Designing an antibody Fv against ferredoxin

Target, ferredoxin: MKVTLIPERCIACGLCQTYSDLFDYHDNGIVKFYQDDQLLAKEVESQPEILEAIKNCPTRALLKD

Starting Fv, with the heavy and light chains each numbered sequentially: VH: EVKLQESGPGLVAPSQSLSITCTVSGFSLTKYGVNWVRQPPGKGLEWLGMIRLRGTTLYNSALKSRLSISKDNSKSQVFLKMNSLQTDDTARYYCARDGSRDQPGAMDYWGQGTSVTVSS VL: DIELTQSPASLAVSLGQRATISCRASKSIEDNGIKLLFWYQQKPGQPPKLLIYLASNRASGVPDRFWGSGSGTDFTLNIHPVEEEDAATYYCQHRWGRPGTFGAGTKLEIK

Computed backbone of the complex, before any changes:
């Protein structure tokens, strides 16, 4: 599945990393992918914890297709 | 068996720096973030900041210029440094684990706190 | 920054009755059905203890007589029936933007 980040929607709450190691943060708290500061979409194996992070993002800053 | 334990100087002179160590056991600092919270005597709780599992920090905006949080994952220790102390920084200082997937977003385990008095 | 206003500042409740504690946020702390509000209990001489996460979910080991509710800007913690061991100060906390801001606390006494 393809995961897409929308940084402008992110409120820096930090919940998504609680669910999945796929996610990390810039110094301002805005979401990024782990070990990649610039990538906004990533093809990943579908995992329950990634789906939970997307579902529980308060501002829908994480999308899947 | 999750435990957090704060260790600090007790008494600090005004204008000096505070250093407090949070030693954790029963979980890895590579898997959980840690928050710092203080409580002045007889008053409420004030969040100071946190360090996330991969080392990114966040701070209370009112205190950001005076705070530094760091950690040593191999020693299971988190460090709080606060500069330019004044008497109104007198408080009990706590570290608290940033919660698991079971209780997301919460501070689920707390240390006992360490008392810090800022006085001449 | 979002402020949390707790009310009342203190209350006395008879054993076995209901205590209701309010936490009001200056701006909404809810979107997508996710309510970024948390409740903590602090007994004298002890650190805070997590009671409720994400507005309405009881933390592990918390009895059913505690429950949280609310949405948007208005949230409550209910305790029914009140037991002697519930004498404590209760704090709400939000995580909109940061994990950090606490309400001023509500002191519950058993009468």
């Amino acid at each position: 599945m393809k995961v897409t980040l929308i940084p402008e929607r992110c409120i820096a709450c930090g919940l998504c990393q609680t669910y999945s190691d796929l996610f990390d943060y810039h110094d301002n708290g805005i979401v990024k992918f782990y070990q990649d500061d610039q990538l906004l979409a990533k093809e990943v194996e579908s995992q329950p914890e990634i789906l939970e992070a997307i579902k529980n993002c308060p501002t829908r800053a994480l999308l899947k297709d | 068996e999750v435990k957090l334990q704060e260790s600090g100087p007790g008494l600090v002179a005004p204008s000096q720096s505070l250093s407090i160590t949070c030693t954790v056991s029963g979980f890895s600092l590579t898997k959980y973030g840690v928050n710092w919270v203080r409580q002045p005597p007889g008053k409420g709780l004030e969040w100071l900041g946190m360090i996330r599992l991969r080392g990114t920090t966040l701070y209370n905006s009112a205190l950001k210029s005076r705070l530094s949080i760091s950690k040593d994952n191999s020693k299971s220790q988190v460090f709080l440094k606060m500069n330019s102390l004044q008497t109104d920084d007198t408080a009990r200082y706590y570290c608290a684990r940033d919660g698991s997937r079971d209780q997301p977003g919460a501070m689920d385990y707390w240390g006992q706190g360490t008392s810090v008095t800022v006085s001449s | 920054d979002i402020e949390l206003t707790q009310s009342p500042a203190s209350l006395a409740v008879s054993l076995g009755q209901r205590a209701t504690i309010s936490c009001r946020a200056s701006k909404s702390i809810e979107d997508n059905g996710i309510k970024l509000l948390f409740w903590y209990q602090q007994k004298p001489g002890q650190p805070p203890k997590l009671l409720i996460y994400l507005a309405s979910n009881r933390a592990s080991g918390v009895p059913d007589r505690f429950w949280g509710s609310g949405s948007g800007t208005d949230f409550t913690l209910n305790i029914h029936p009140v037991e002697e061991e519930d004498a404590a100060t209760y704090y709400c906390q939000h995580r909109w933007g940061r994990p950090g801001t606490f309400g001023a606390g509500t002191k519950l006494e058993i009468k």

All structures and binding outcomes here were computed by prediction, not measured.

The first design, heavy R52V/G99T with light N32D/L36W, was predicted to bind far worse than the starting Fv. It had no reliable pose, so only the old contacts offered clues. Heavy R52 had hydrogen-bonded to the backbone of target A12, and light N32 to target R60 and the backbone of K55 and C57. Valine cannot make such a side-chain bond and aspartate lacks asparagine's donor group, but neither change was tested alone.

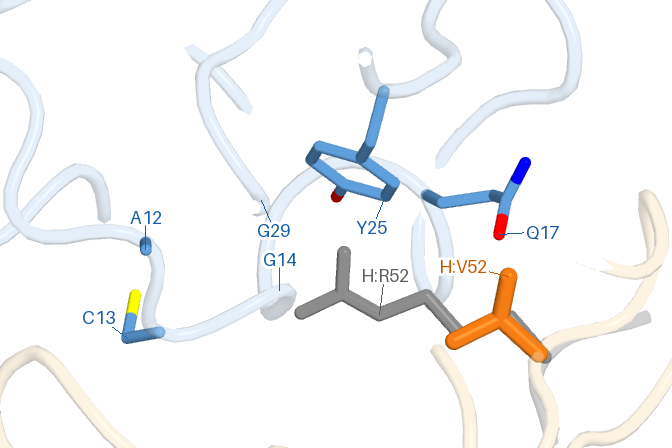
Heavy R52V laid onto the starting pose near target A12, Q17 and Y25, with the old side chain gray, the new one orange and the target blue. Only one of the repeated predictions is pictured each time, with dashes for its possible hydrogen bonds; a bond that most other predictions lack is treated as absent in the text.

Heavy G99Y/R101L with light I34R was far inferior by the score and also gave no dependable pose. Heavy G99 had grazed target T18, heavy R101 had lain against target T18 and Y19, and light I34 against target N56 and P58. Crowding from tyrosine or a misplaced charge were possible causes.

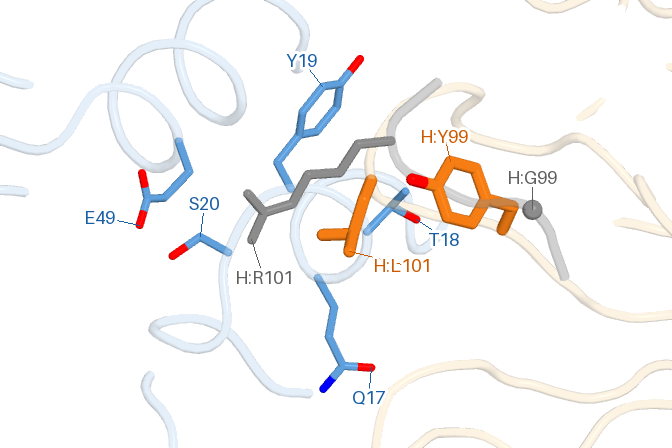
Heavy R101L/G99Y laid onto the starting pose near target Q17, T18 and Y19.

Light D31G, in CDR-L1, was predicted to improve binding greatly and became the parent, the design on which further changes were made. The aspartate had only brushed target P58, T59 and R60, and glycine brushed just P58. The gains came elsewhere: light N32 formed a backbone-to-backbone hydrogen bond with target P58, light L36 reached target L15, and light W96 packed against target P58. Glycine's small size and flexible backbone probably let the surrounding residues settle onto the target.

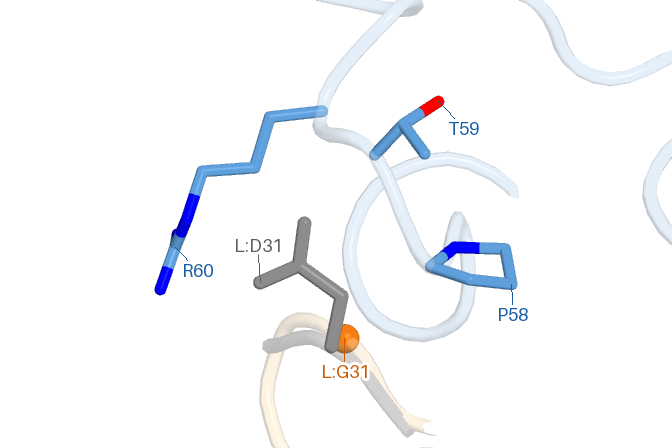
Light D31G beside target P58, T59 and R60.

Heavy L53F/R54P/G99P was about level with the parent by the score. In CDR-H2, heavy F53 kept the contact with target Q17 and added D21. Heavy P54 rested on target D24 and Y34 but lost arginine's salt bridge to D21 and its bonds to the backbone of D21 and F23. Heavy P99, like glycine, only grazed target T18. New contacts, including a hydrogen bond from heavy T56 to target D24, may have offset the losses.

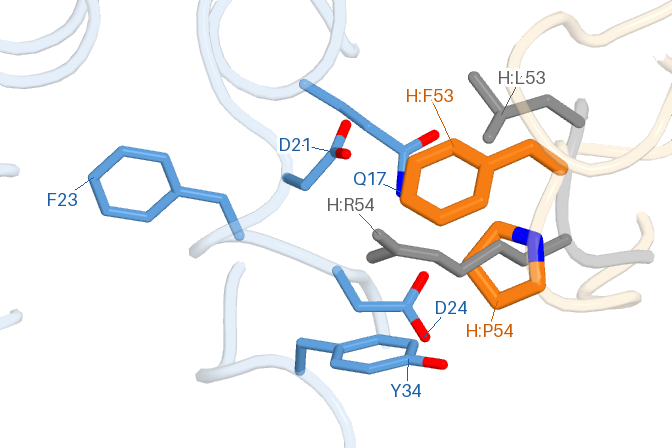
Heavy R54P/L53F with target Q17, D21, D24 and Y34.

Heavy L53Y/R101G with light G97L underperformed the parent by a wide margin in silico. Heavy Y53 hydrogen-bonded to target D21, while heavy R54 lost its salt bridge there. Heavy G101 gained a backbone bond to target T18 but gave up arginine's packing on Y19 and salt bridge to E52. Light L97 kept the backbone bond to target I11 and added packing. The lost charge pairs and aromatic contact may have outweighed these additions.

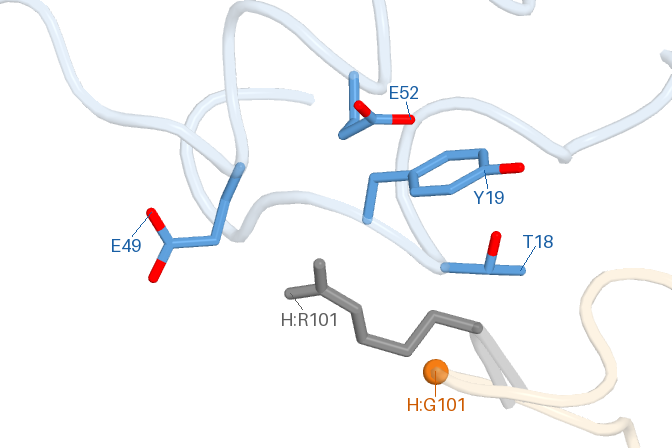
Heavy R101G near target T18, Y19 and E52.

Heavy R101K, in CDR-H3, left predicted binding essentially unchanged. Lysine still lay against target Y19, although the salt bridge to target E52 disappeared. That bridge therefore seemed dispensable, at least when a long, positive side chain still covered the ring.

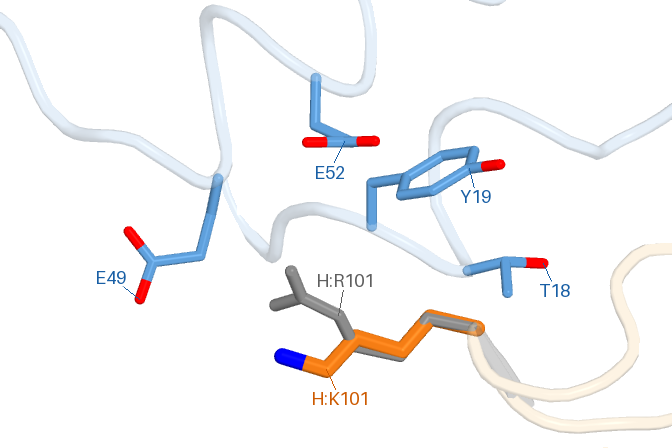
Heavy R101K near target Y19 and E52.

Light R95K, in CDR-L3, was computed to be neutral. Arginine had donated a hydrogen bond to the backbone of target C13, whereas lysine only skimmed that residue. The bond itself appeared to matter little when charge and flexibility were preserved.

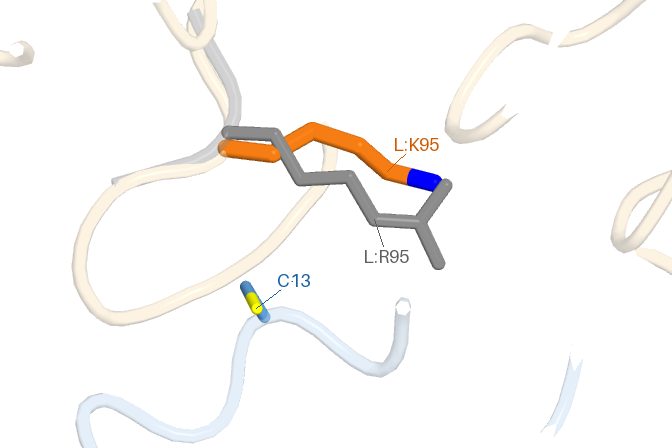
Light R95K beside target C13.

Heavy R101V/P104N with light G97A was computed to be strongly unfavorable. Heavy V101 still touched target Y19 but had no charge to pair with E52. Heavy N104 replaced proline's packing on target Y19 with a hydrogen bond, and light A97 lost the backbone bond to target I11. One reading was that the helical Y19 preferred broad nonpolar cover to a polar partner, though the changes could not be separated.

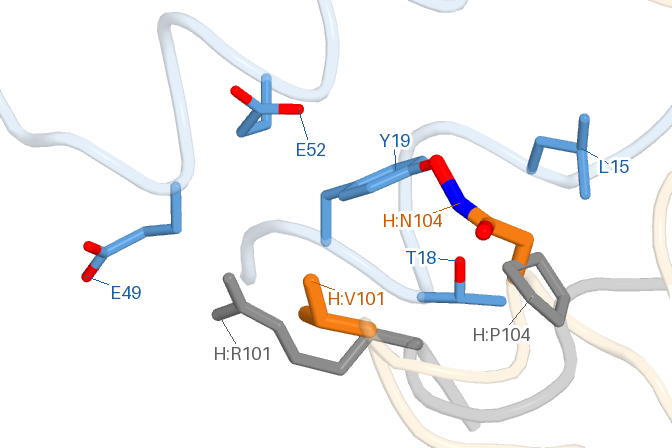
Heavy R101V/P104N with target T18, Y19 and E52.

Heavy L53K/R54Y with light R98A was predicted to bind better and became the parent. Heavy K53 kept leucine's packing on target Q17, bonded to its backbone and formed a salt bridge with D21. Heavy Y54 retained the bond to the backbone of target D21, lost the one to F23, and packed on D21, D24 and Y34. The positive charge had thus moved one position along the loop, and a ring now covered the neighboring surface, a plausible source of the gain. Light A98 grazed target I11 and A12, where arginine had made no lasting contact, and heavy T56 gained a bond to the backbone of target Y25.

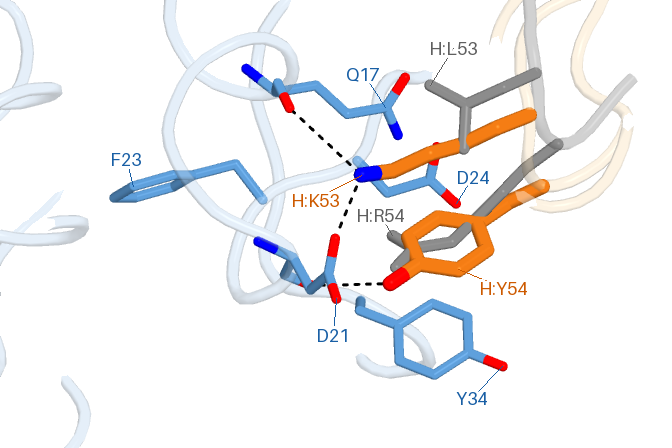
Heavy R54Y/L53K with target Q17, D21, D24 and Y34.

Heavy R52Y/R101K with light G97S/P99N outperformed that parent in silico, and all four changes were carried forward. Heavy R52 had packed only on target Y25, while tyrosine's broad ring spanned G14, Q17 and Y25. Heavy T56 also settled against target Y25, heavy L58 against G29, and light L36 against C13. Heavy K101 kept target Y19 but lost T18, light S97 lost the backbone bond to target I11, and light position 99 stayed clear of the target. The wider packing was the likeliest explanation, although tyrosine was not tested alone.

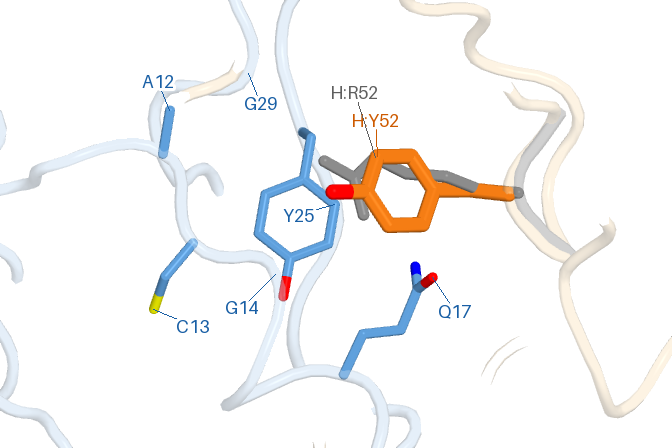
Heavy R52Y with target G14, Q17 and Y25.

Heavy Y52S/G105S with light R95N was predicted to impair binding severely, and no trustworthy pose emerged. Serine was presumably too small to replace the ring across target G14, Q17 and Y25. The design also added a side chain where heavy G105 had brushed target L15, and removed the light-chain arginine bonded to target C13.

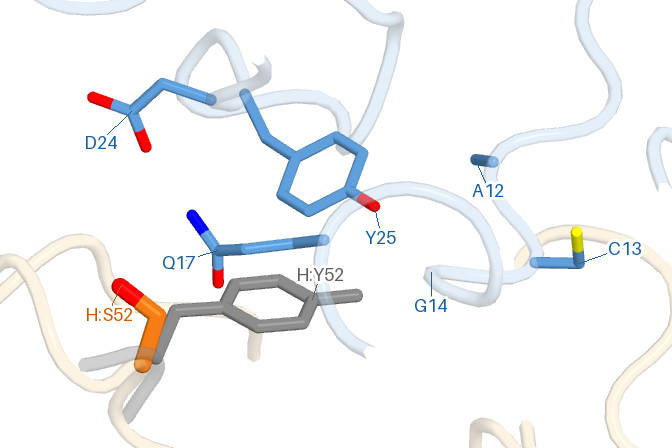
Heavy Y52S laid onto the parent's pose near target G14, Q17 and Y25.

Light R95H was inferior to the parent by the score. Histidine lost the bond to the backbone of target C13, and light L36 left target L15, although light A98 gained a backbone bond to target A12. Lysine had lost the same C13 bond at no apparent cost in an earlier parent. The penalty therefore more likely reflected histidine's shorter, stiffer and mostly uncharged side chain.

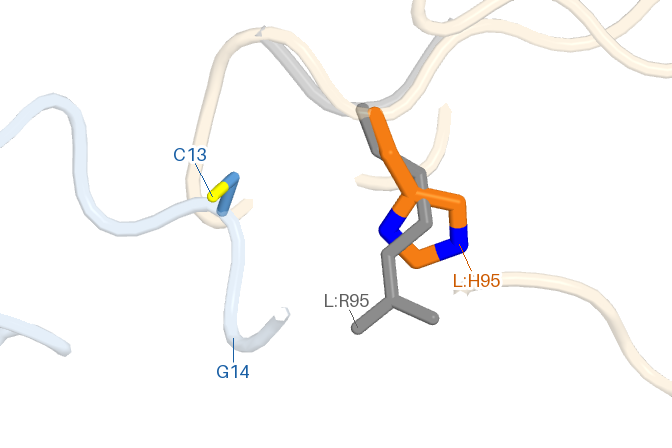
Light R95H beside target C13 and G14.

Heavy G105P with light L36I/R95T/S97T was predicted to bind much worse. Light L36 had packed on target C13, L15 and P58, but isoleucine, which branches closer to the backbone, reached only P58. Light T95 lost the bond to target C13, heavy P105 no longer brushed target L15, and light T97 grazed target I11 and A12 as serine had. Together the changes seemed to loosen the hold on the loop carrying C13 and L15.

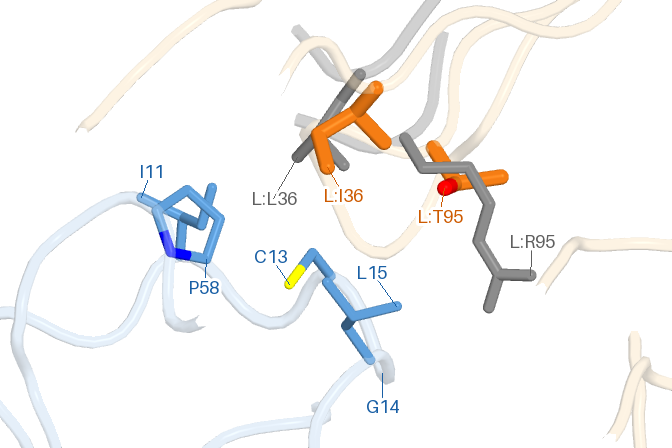
Light L36I/R95T with target C13, L15 and P58.

Heavy Y52V/T56I with light L36H fell far below the parent by the score and had no convincing pose. It removed both the ring at heavy 52 and the hydroxyl at heavy 56, each on a residue that had engaged target Y25. It also put polar histidine against the largely nonpolar patch of target C13, L15 and P58. Any of these could have contributed.

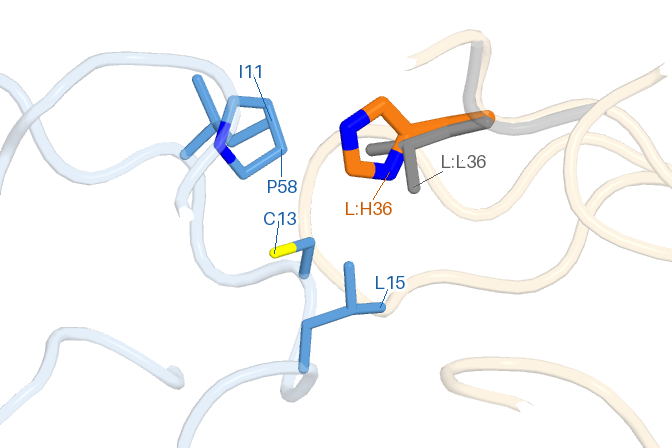
Light L36H laid onto the parent's pose near target C13, L15 and P58.

Heavy T56F/K101Q with light W96Y was computed to be highly unfavorable. Heavy F56 spread over target Y25, H26, D27 and G29 but lost threonine's bond to the Y25 backbone, and heavy L58 left G29. Heavy Q101 kept its packing on target Y19 and added a bond to its backbone, though without a positive charge. Light Y96 retained target I11 but lost P58 and T59, suggesting that tryptophan's larger ring was needed to span both loops.

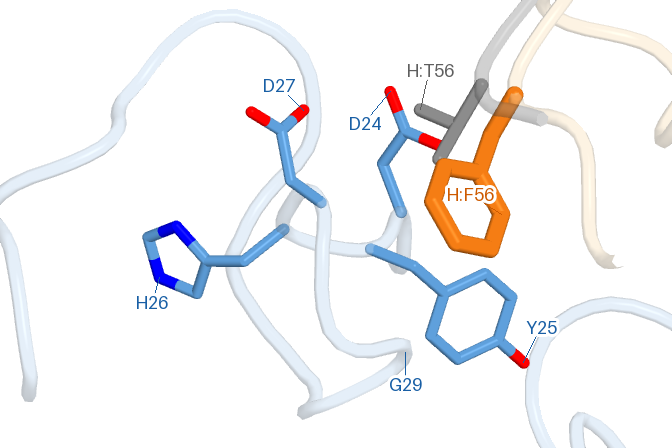
Heavy T56F with target Y25, H26, D27 and G29.

Heavy K31H/Y54F/P104S with light R95W markedly underperformed in silico. In CDR-H1, heavy H31 lost lysine's salt bridge to target D21. Heavy F54 kept its packing and added target Q17 but, lacking a hydroxyl, no longer bonded to the D21 backbone. Heavy S104 traded packing on target Y19 for a hydrogen bond to T18, and light W95 only skimmed target C13. The losses were too scattered to blame on one change.

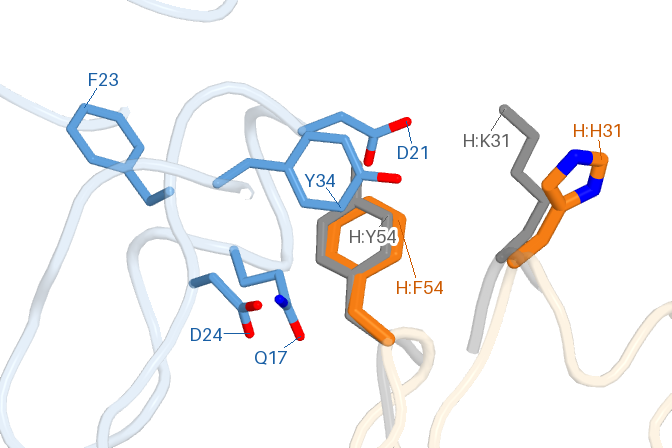
Heavy Y54F/K31H with target Q17, D21, D24 and Y34.

Heavy Y54R/T56R/L58F with light L36R was predicted to impair binding greatly. Heavy R54 and R56 formed salt bridges with target D21 and D27 respectively, and heavy F58 packed on target Y25 and G29. Light R36 bonded to the backbone of target C13 but left P58, while light R95 lost its own bond to C13 and light W96 lost target T59. The new salt bridges apparently could not compensate for disturbing the light chain's fit.

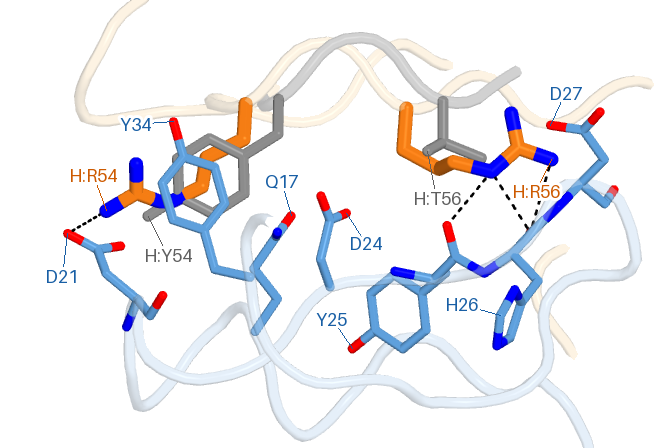
Heavy Y54R/T56R with target D21, Y25, D27 and Y34.

The best design overall carried heavy R52Y/L53K/R54Y/R101K and light D31G/G97S/R98A/P99N. It was predicted to bind far better than the starting Fv, with a confidently modelled interface.

Final Fv: VH: EVKLQESGPGLVAPSQSLSITCTVSGFSLTKYGVNWVRQPPGKGLEWLGMIYKYGTTLYNSALKSRLSISKDNSKSQVFLKMNSLQTDDTARYYCARDGSKDQPGAMDYWGQGTSVTVSS VL: DIELTQSPASLAVSLGQRATISCRASKSIEGNGIKLLFWYQQKPGQPPKLLIYLASNRASGVPDRFWGSGSGTDFTLNIHPVEEEDAATYYCQHRWSANGTFGAGTKLEIK

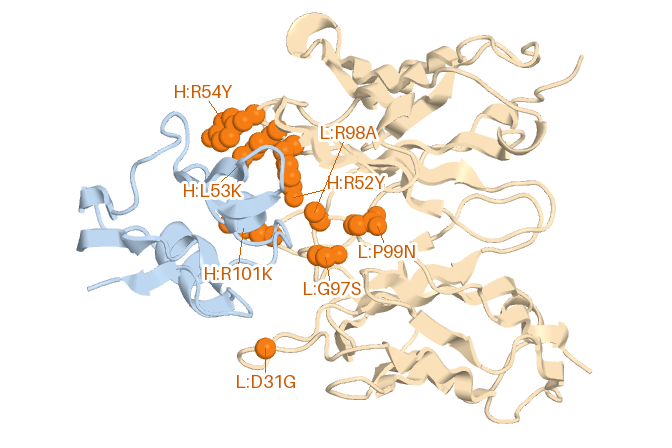
The final complex, with the target pale blue, the binder pale orange and side chains that differ from the start as orange spheres.

On the heavy chain, the predictions favored tyrosine at 52 across target G14, Q17 and Y25, and tyrosine at 54 over target D21, D24 and Y34. Lysines at heavy 31 and 53 paired with target D21, while heavy T56 bonded to the backbone of target Y25 and heavy L58 rested on target N28 and G29. Target Y19 was covered by heavy P104 and a long, positive side chain at heavy 101, either arginine or lysine. Most of these preferences were inferred from combined changes.

On the light chain, the clearest predicted gain came from glycine at 31, beside N32 and its hydrogen bonds along the target's K55 to R60 stretch. Light I34, L36 and W96 supplied nonpolar packing around target P58, with L36 extending to C13 and L15 and W96 to I11 and T59. At light 95, the predictions favored arginine or lysine next to target C13.

The predictions argued against histidine at light 95 and, less directly, against small residues at heavy 52, uncharged ones at heavy 101, polar ones at heavy 104, and replacing light L36 or W96. They favored preserving close packing on the target's loops over adding hydrogen bonds or salt bridges at its expense.